Biochemist: The target is a bacterial plasmid stabilization protein: MNSSENSTYKVQLLAQPRSYLKRVDRATQKRIATAIEAISANPVSGPNIKPLRGFTQKYRYRVGDIRIIYNVKIEERLIIIEVIGPRGDVYKK

The starting antibody Fv, numbered sequentially along each chain, is: VH: QVQLVQSGAEVKKPGASVKVSCKAFGYDFILYRMHWVRQAPGQGLEWVGWILPWSGGAKYAQKFQGRVTMTRDTSISTAYMELSRLRSDDTAVYYCARDALPLVDYDLGVWGQGTMVTVSS VL: DIQMTQSPSSVSASVGDRVTIACRASQDINKVLNWYQQRPGKAPQLLIYAASNLASGVPSRFSGSGSGTDFTLTINSLQPEDFATYYCQQGFGRYYTFGGGTKLEIK

The predicted pose of the binder on its target:
């Protein structure tokens, strides 16, 4: 650990992600929790990360058939998880 | 009826180790980060570290690196903190504390009752 | 580490009084600042998160404000159960740190 500066982002979940986590089984909860940990460590690049077209600082993380939609506030070092769900449902809610 | 119940008070000699347990009730243990915070007699709060129940990953305050180990057993919803090479200035009440919201690493919303650890010769 | 400085270290007040407690961070922590209440012999309890949001079940006489480096906790119309020690805590940095505490005593 050579850096004294903060290297991870803080995470905030909006209402839909919190509700979704209550509805899904334990295995799915664990997969989502692991994904959020990965996002907080490196939010803007990686094999499962894609920027959303037409948006600044919005990204989509893939976890199998699940999508996590989030906003990255780089200066605040904050990630806002806006939507979690199956890819067919992500924008219906 | 969310509750954290900690193991009982411990008396240790310098150089020994102590392992404190924290059993969770009334919520999904795997979704919430678990922190450990200590308070020496008459003193303020000092953060020791946290563990992620879903992965077992942990992070420790710099002053405790090399002396503290945090683990968990998800089958019994229990977190553990082990502190080694105890010194008299490790005498404190040790609290476990859970994040207030799932997967948010922001605040300490639920606290255990505390475990007094006394280190004396 | 981000240092948190609380002031005053203690304050004497009467039931019904308004009290303000200050917390200063050694660097900009945005709004990532929490307040805790600790009654004698008890575990701390979360009062305020994200500088200004009341935790569940916390009476409305408590409020928090601030952003950046300067934060306040205000208690309007003190009640007997409010005599306790109050701690601020930053969650912005890699490591969490607490202020030194403010003891609120009955006058």
């Amino acid at each position: 650990m050579n850096s004294s500066e903060n290297s991870t982002y803080k995470v905030q979940l909006l209402a839909q992600p919190r509700s979704y986590l209550k509805r899904v089984d334990r295995a799915t909860q664990k997969r989502i929790a692991t994904a959020i940990e990965a996002i907080s460590a490196n939010p803007v690049s990686g094999p499962n990360i894609k920027p959303l077209r037409g948006f600044t600082q919005k990204y989509r993380y893939r976890v199998g058939d699940i999508r996590i939609i989030y906003n990255v506030k780089i200066e605040e070092r904050l990630i806002i998880i806006e939507v979690i769900g199956p890819r067919g449902d992500v924008y219906k809610k | 009826q969310v509750q954290l119940v900690q193991s009982g008070a411990e008396v240790k000699k310098p150089g020994a180790s102590v392992k404190v347990s924290c059993k969770a009730f009334g919520y999904d243990f795997i979704l919430y980060r678990m922190h450990w915070v200590r308070q020496a007699p008459g003193q303020g709060l000092e953060w020791v570290g946290w563990i992620l129940p879903w992965s077992g990953g942990a992070k420790y305050a710099q002053k405790f690196q090399g002396r503290v180990t945090m683990t968990r057993d998800t089958s019994i919803s229990t977190a553990y903190m082990e502190l080694s090479r105890l010194r008299s200035d490790d005498t404190a009440v040790y609290y476990c504390a859970r994040d207030a919201l799932p997967l948010v690493d922001y605040d300490l919303g639920v606290w255990g009752q505390g475990t007094m650890v006394t280190v004396s010769s | 580490d981000i240092q948190m400085t609380q002031s005053p270290s203690s304050v004497s007040a009467s039931v019904g009084d308004r009290v303000t407690i200050a917390c200063r961070a050694s660097q900009d922590i945005n709004k990532v600042l929490n307040w805790y209440q600790q009654r004698p012999g008890k575990a701390p309890q979360l009062l305020i998160y994200a500088a200004s949001n009341l935790a569940s079940g916390v009476p409305s006489r408590f409020s928090g404000s601030g952003s950046g480096t300067d934060f306040t906790l205000t208690i309007n119309s003190l009640q007997p159960e409010d005599f306790a020690t109050y701690y601020c805590q930053q969650g912005f940095g890699r490591y969490y740190t607490f202020g030194g505490g403010t003891k609120l005593e009955i006058k």

Where is the site?

Structural biologist: It spans target strand residues Lys10 to Leu13, Arg77 and Leu78, helical positions from Arg18 to Glu37 plus Glu75 and Glu76, and loop residues Glu5 and Asn6. All structures and binding effects here are computed, not measured. The starting Fv has no reliable placement on the target.

Biochemist: What does threonine in place of VH Val104 do?

Structural biologist: It is predicted to bind more tightly and becomes the current lead. The Fv now has a defined position, with this CDR-H3 threonine grazing target Val11, Gln12 and Leu13. Threonine trades a methyl for a hydroxyl, but such faint contacts don't explain the gain.

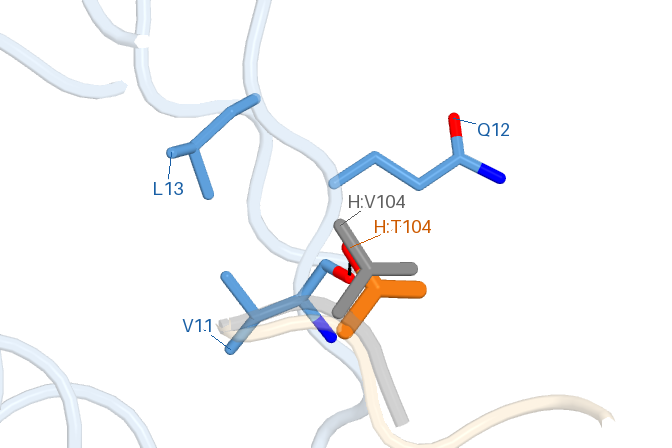
Threonine (orange) in place of VH Val104 (gray), with target Val11, Gln12 and Leu13 (blue). Only one of the repeated predictions is pictured each time, with dashes for its possible hydrogen bonds; some don't hold up in repeat predictions, and the text doesn't count them.

Biochemist: And glycine in place of VH Asp105?

Structural biologist: That variant underperforms badly in silico. Aspartate rests against target Lys10 and makes a backbone hydrogen bond to it; with glycine, the Fv's placement becomes uncertain. Losing the side chain probably removes packing and loosens the loop.

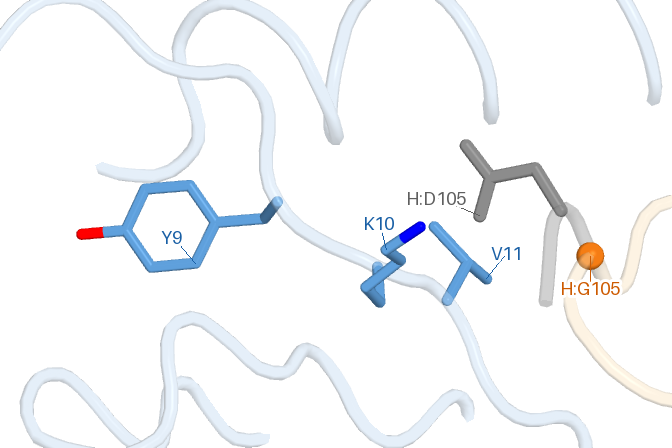
Glycine in place of VH Asp105, with target Tyr9, Lys10 and Val11.

Biochemist: What about serine in place of VH Leu103?

Structural biologist: It is predicted to bind far more weakly. This CDR-H3 leucine lies against target Leu13 and Ala33, whereas serine yields no dependable complex. A small polar group likely cannot cover that hydrophobic patch.

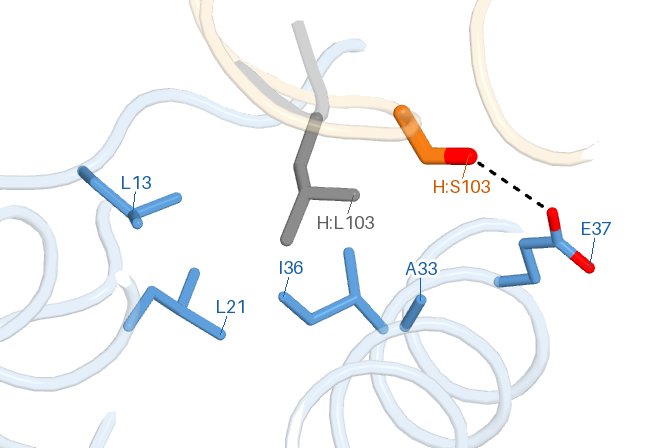
Serine in place of VH Leu103, with target Leu13, Ala33 and Ile36.

Biochemist: Suppose proline in place of VH Leu103 comes with leucine in place of VH Asp105?

Structural biologist: The pair underperforms heavily in silico. The original residues touch target Leu13, Ala33 and Lys10, while the variant has no settled position. Either mutation, or both, could be responsible.

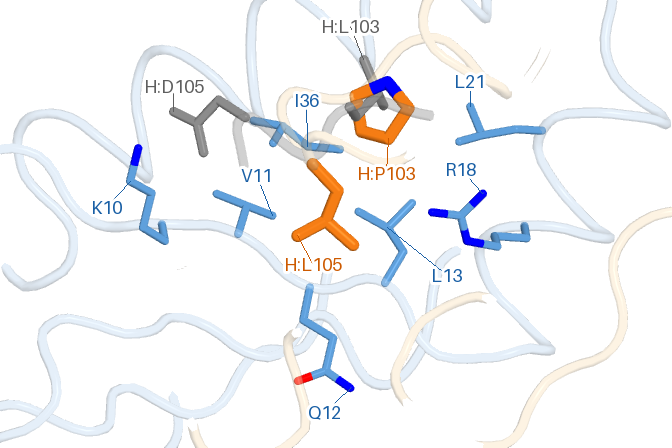
Proline in place of VH Leu103 and leucine in place of VH Asp105, with target Lys10, Leu13 and Ile36.

Biochemist: How does tyrosine in place of VL Val32 fare?

Structural biologist: It outperforms in silico and joins VH Thr104 in the current lead. Valine at this CDR-L1 position makes no lasting contact, but tyrosine reaches target Lys10. Its ring plausibly offers a broad surface for the lysine's hydrocarbon stem.

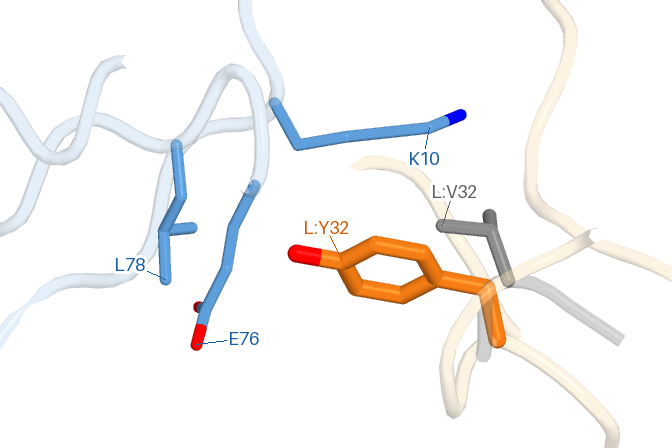
Tyrosine in place of VL Val32, with target Lys10, Glu76 and Leu78.

Biochemist: And proline in place of VH Leu103 on its own?

Structural biologist: Predicted binding is much weaker. In the current lead, leucine nestles against target Leu13, Ala33 and Ile36; with proline, no clear binding mode emerges. Proline has less reach and constrains the backbone, so, like serine, it probably fails to fill this patch.

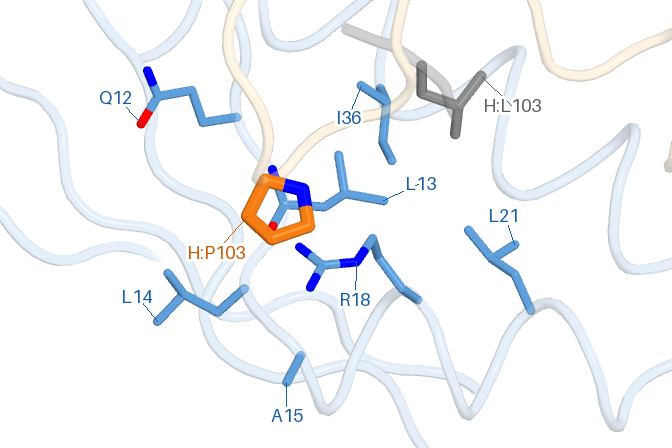
Proline in place of VH Leu103, overlaid on the earlier design's pose, with target Leu13, Leu21 and Ile36.

Biochemist: What happens with arginine in place of VH Tyr106?

Structural biologist: Predicted binding is about the same, so tyrosine stays. It touches and hydrogen-bonds to target Gln12 from CDR-H3, while arginine finds no regular partner. New packing between VH Leu52 and target Glu37 may offset the loss.

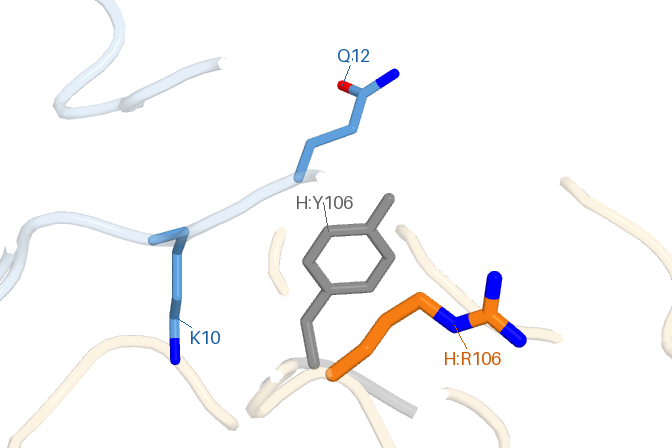
Arginine in place of VH Tyr106, with target Lys10 and Gln12.

Biochemist: And tryptophan in place of VH Pro102?

Structural biologist: This variant is predicted to bind more weakly. The CDR-H3 proline meets target Arg18, whereas tryptophan meets target Ile36. VL Tyr32 gains a hydrogen bond to the backbone of target Arg77, but VH Leu103 and Asp105 lose their packing against target Ala33 and Lys10, respectively. The bulky ring seems to shift the fit.

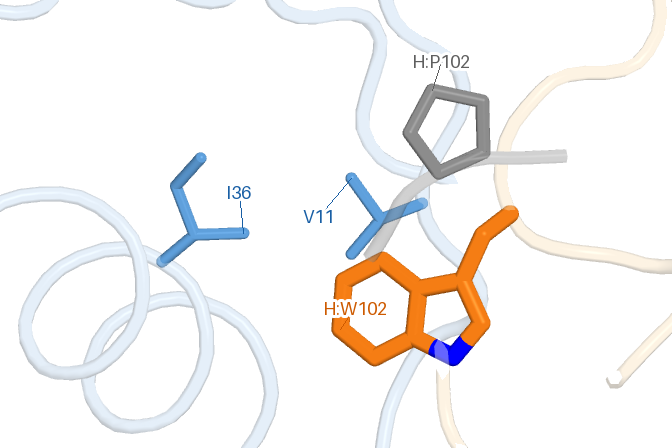
Tryptophan in place of VH Pro102, the old binder overlaid on the new pose, with target Val11 and Ile36.

Biochemist: What about glutamate in place of VL Gly91?

Structural biologist: It underperforms in silico. This CDR-L3 position keeps its backbone hydrogen bond to target Lys10, and VH Asp105 gains a hydrogen bond to the backbone of target Val11. The acid forms no salt bridge with the lysine, but the contacts leave the decline unexplained.

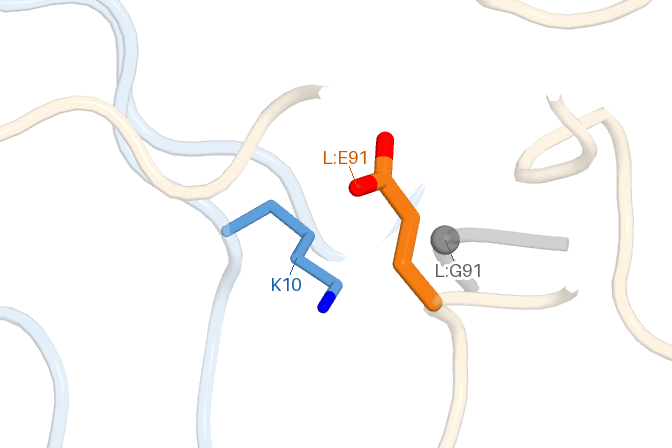
Glutamate in place of VL Gly91, with target Lys10.

Biochemist: And serine in place of VH Leu31?

Structural biologist: Far weaker binding is predicted. Leucine in CDR-H1 leans on target Leu21 and Gln29, and the serine variant cannot be placed reliably. Serine is presumably too short and polar to supply that packing.

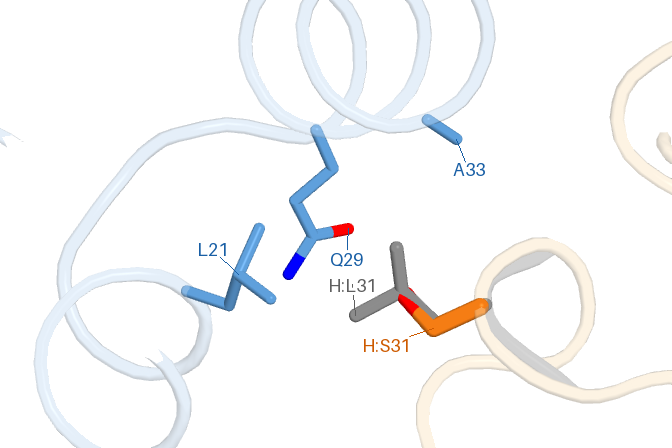
Serine in place of VH Leu31, overlaid on the earlier design's pose, with target Leu21, Gln29 and Ala33.

Biochemist: How about glutamine in place of VL Tyr32?

Structural biologist: It is predicted to bind more weakly. Glutamine still lies against target Lys10 and even adds a hydrogen bond to it. That suggests the rigid aromatic surface is worth more here than an extra polar link.

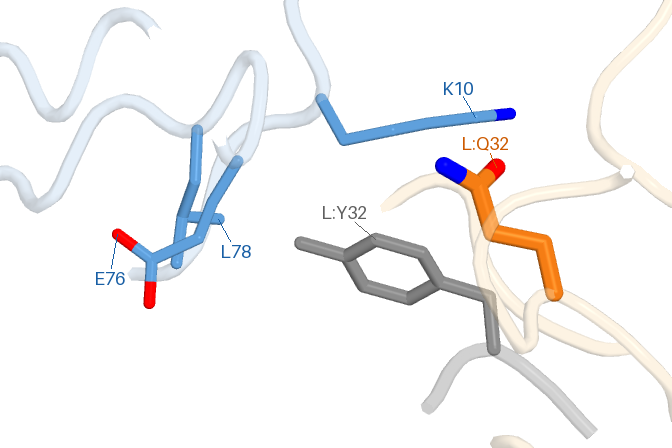
Glutamine in place of VL Tyr32, with target Lys10, Glu76 and Leu78.

Biochemist: What does tyrosine in place of VL Gly91 do?

Structural biologist: It roughly ties the current lead in silico, and glycine is retained. The backbone hydrogen bond to target Lys10 persists, and VH Asp105 gains hydrogen bonding to the backbone of target Val11, without evident benefit. Since a ring is tolerated, size alone seems unlikely to explain glutamate's result.

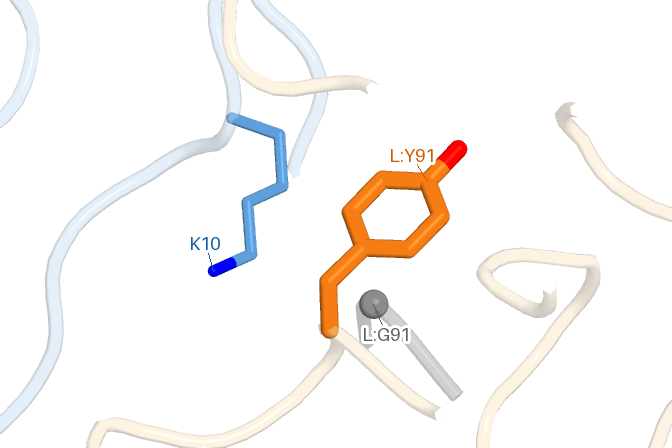
Tyrosine in place of VL Gly91, with target Lys10.

Biochemist: And aspartate in place of VH Pro102, with glutamate in place of VL Tyr32?

Structural biologist: Together they underperform severely in silico. Proline and tyrosine sit against target Arg18 and Lys10, respectively, yet acids at these positions leave the complex poorly defined. Opposite charge may be no substitute for ring packing, though the two mutations' effects cannot be separated.

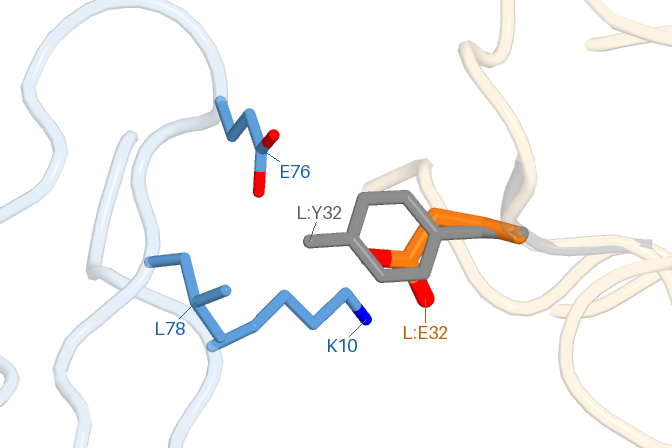
Glutamate in place of VL Tyr32, overlaid on the earlier design's pose, with target Lys10, Glu76 and Leu78.

Biochemist: What about tyrosine in place of VH Lys59?

Structural biologist: Predicted binding hardly changes, and the current lead stands. The CDR-H2 lysine has no consistent contact, and tyrosine only brushes target Glu37. A salt bridge appears between VL Lys31 and target Glu76, with no net advantage.

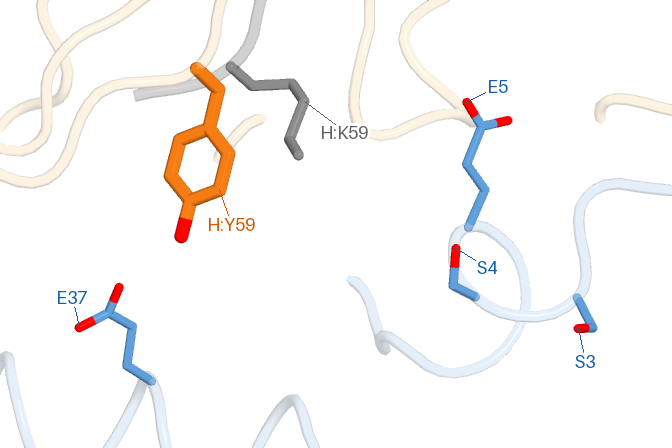
Tyrosine in place of VH Lys59, with target Ser4, Glu5 and Glu37.

Biochemist: And lysine in place of VH Trp54?

Structural biologist: That variant is predicted to bind much more weakly. The CDR-H2 tryptophan covers target Ala33 and hydrogen-bonds to target Glu37; lysine gives no trustworthy placement. Although it could pair with the acid, it probably cannot replace a flat ring that carries its own hydrogen-bond donor.

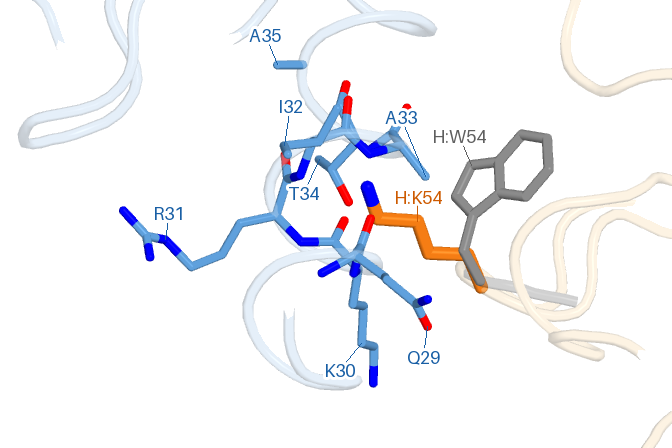
Lysine in place of VH Trp54, overlaid on the earlier design's pose, with target Lys30, Ala33 and Thr34.

Biochemist: How about tyrosine in place of VL Asn30, with tryptophan in place of VL Tyr96?

Structural biologist: The pair outperforms in silico, and both mutations are kept. In CDR-L1, asparagine only skims target Glu76, while tyrosine rests against target Arg77. In CDR-L3, tryptophan just reaches target Lys10, where the old tyrosine has no stable contact. VH Trp54 also gains packing against target Glu37, and VL Lys31 forms a salt bridge with target Glu76. The broader interface may explain the gain, but neither mutation can be credited alone.

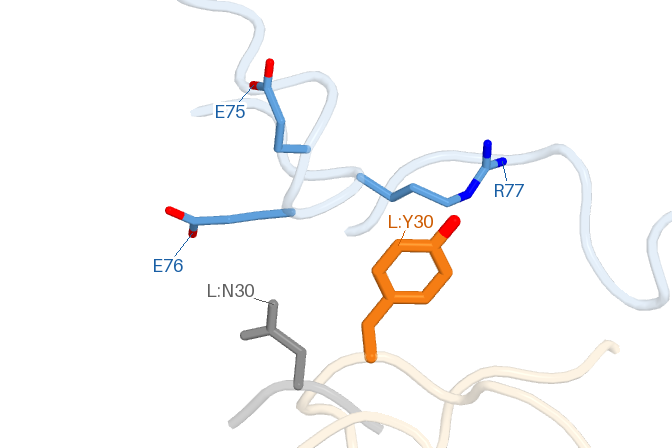
Tyrosine in place of VL Asn30, with target Glu75, Glu76 and Arg77.

Biochemist: Which design is best overall?

Structural biologist: The one carrying VH Thr104 with VL Tyr30, Tyr32 and Trp96. It far outperforms the start in silico, and its interface is modelled with confidence. Its sequence is: VH: QVQLVQSGAEVKKPGASVKVSCKAFGYDFILYRMHWVRQAPGQGLEWVGWILPWSGGAKYAQKFQGRVTMTRDTSISTAYMELSRLRSDDTAVYYCARDALPLTDYDLGVWGQGTMVTVSS VL: DIQMTQSPSSVSASVGDRVTIACRASQDIYKYLNWYQQRPGKAPQLLIYAASNLASGVPSRFSGSGSGTDFTLTINSLQPEDFATYYCQQGFGRYWTFGGGTKLEIK

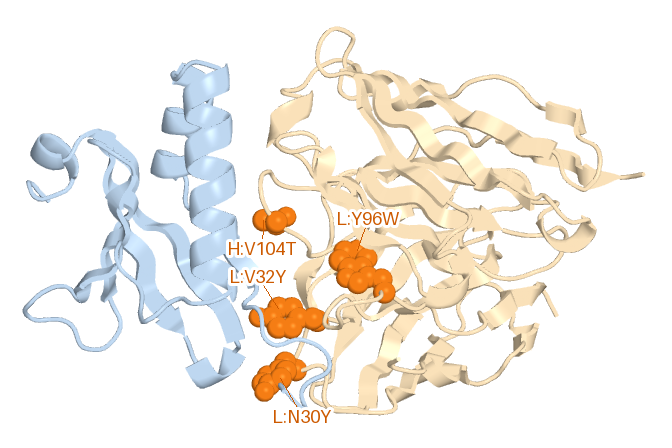
The whole final complex, with the target pale blue, the binder pale orange and side chains that differ from the start as orange spheres.

Biochemist: So what does this target want from a binder?

Structural biologist: The predictions favor hydrophobic packing along the target's helices and adjoining strand. That means VH Leu31 against target Leu21 and Gln29, VH Leu103 against target Leu13 and Ala33, and compact VH Pro102 against target Arg18. VH Trp54 supplies both a ring for target Ala33 and a hydrogen bond for target Glu37.

They also favor surrounding target Lys10 with an acid at VH 105, which forms a salt bridge in the final model, an aromatic ring at VL 32 and a backbone hydrogen bond from VL 91. Threonine is preferred to valine at VH 104, and VL Tyr30 and Trp96 are favored as a pair. VH 59 and 106 appear more forgiving.

They argue against serine at VH 31 or 103, proline at VH 103, tryptophan at VH 102, glycine at VH 105 and glutamate at VL 91. Trading the rings at VH 54 or VL 32 for flexible polar or charged side chains is also disfavored, even with a suitable partner nearby.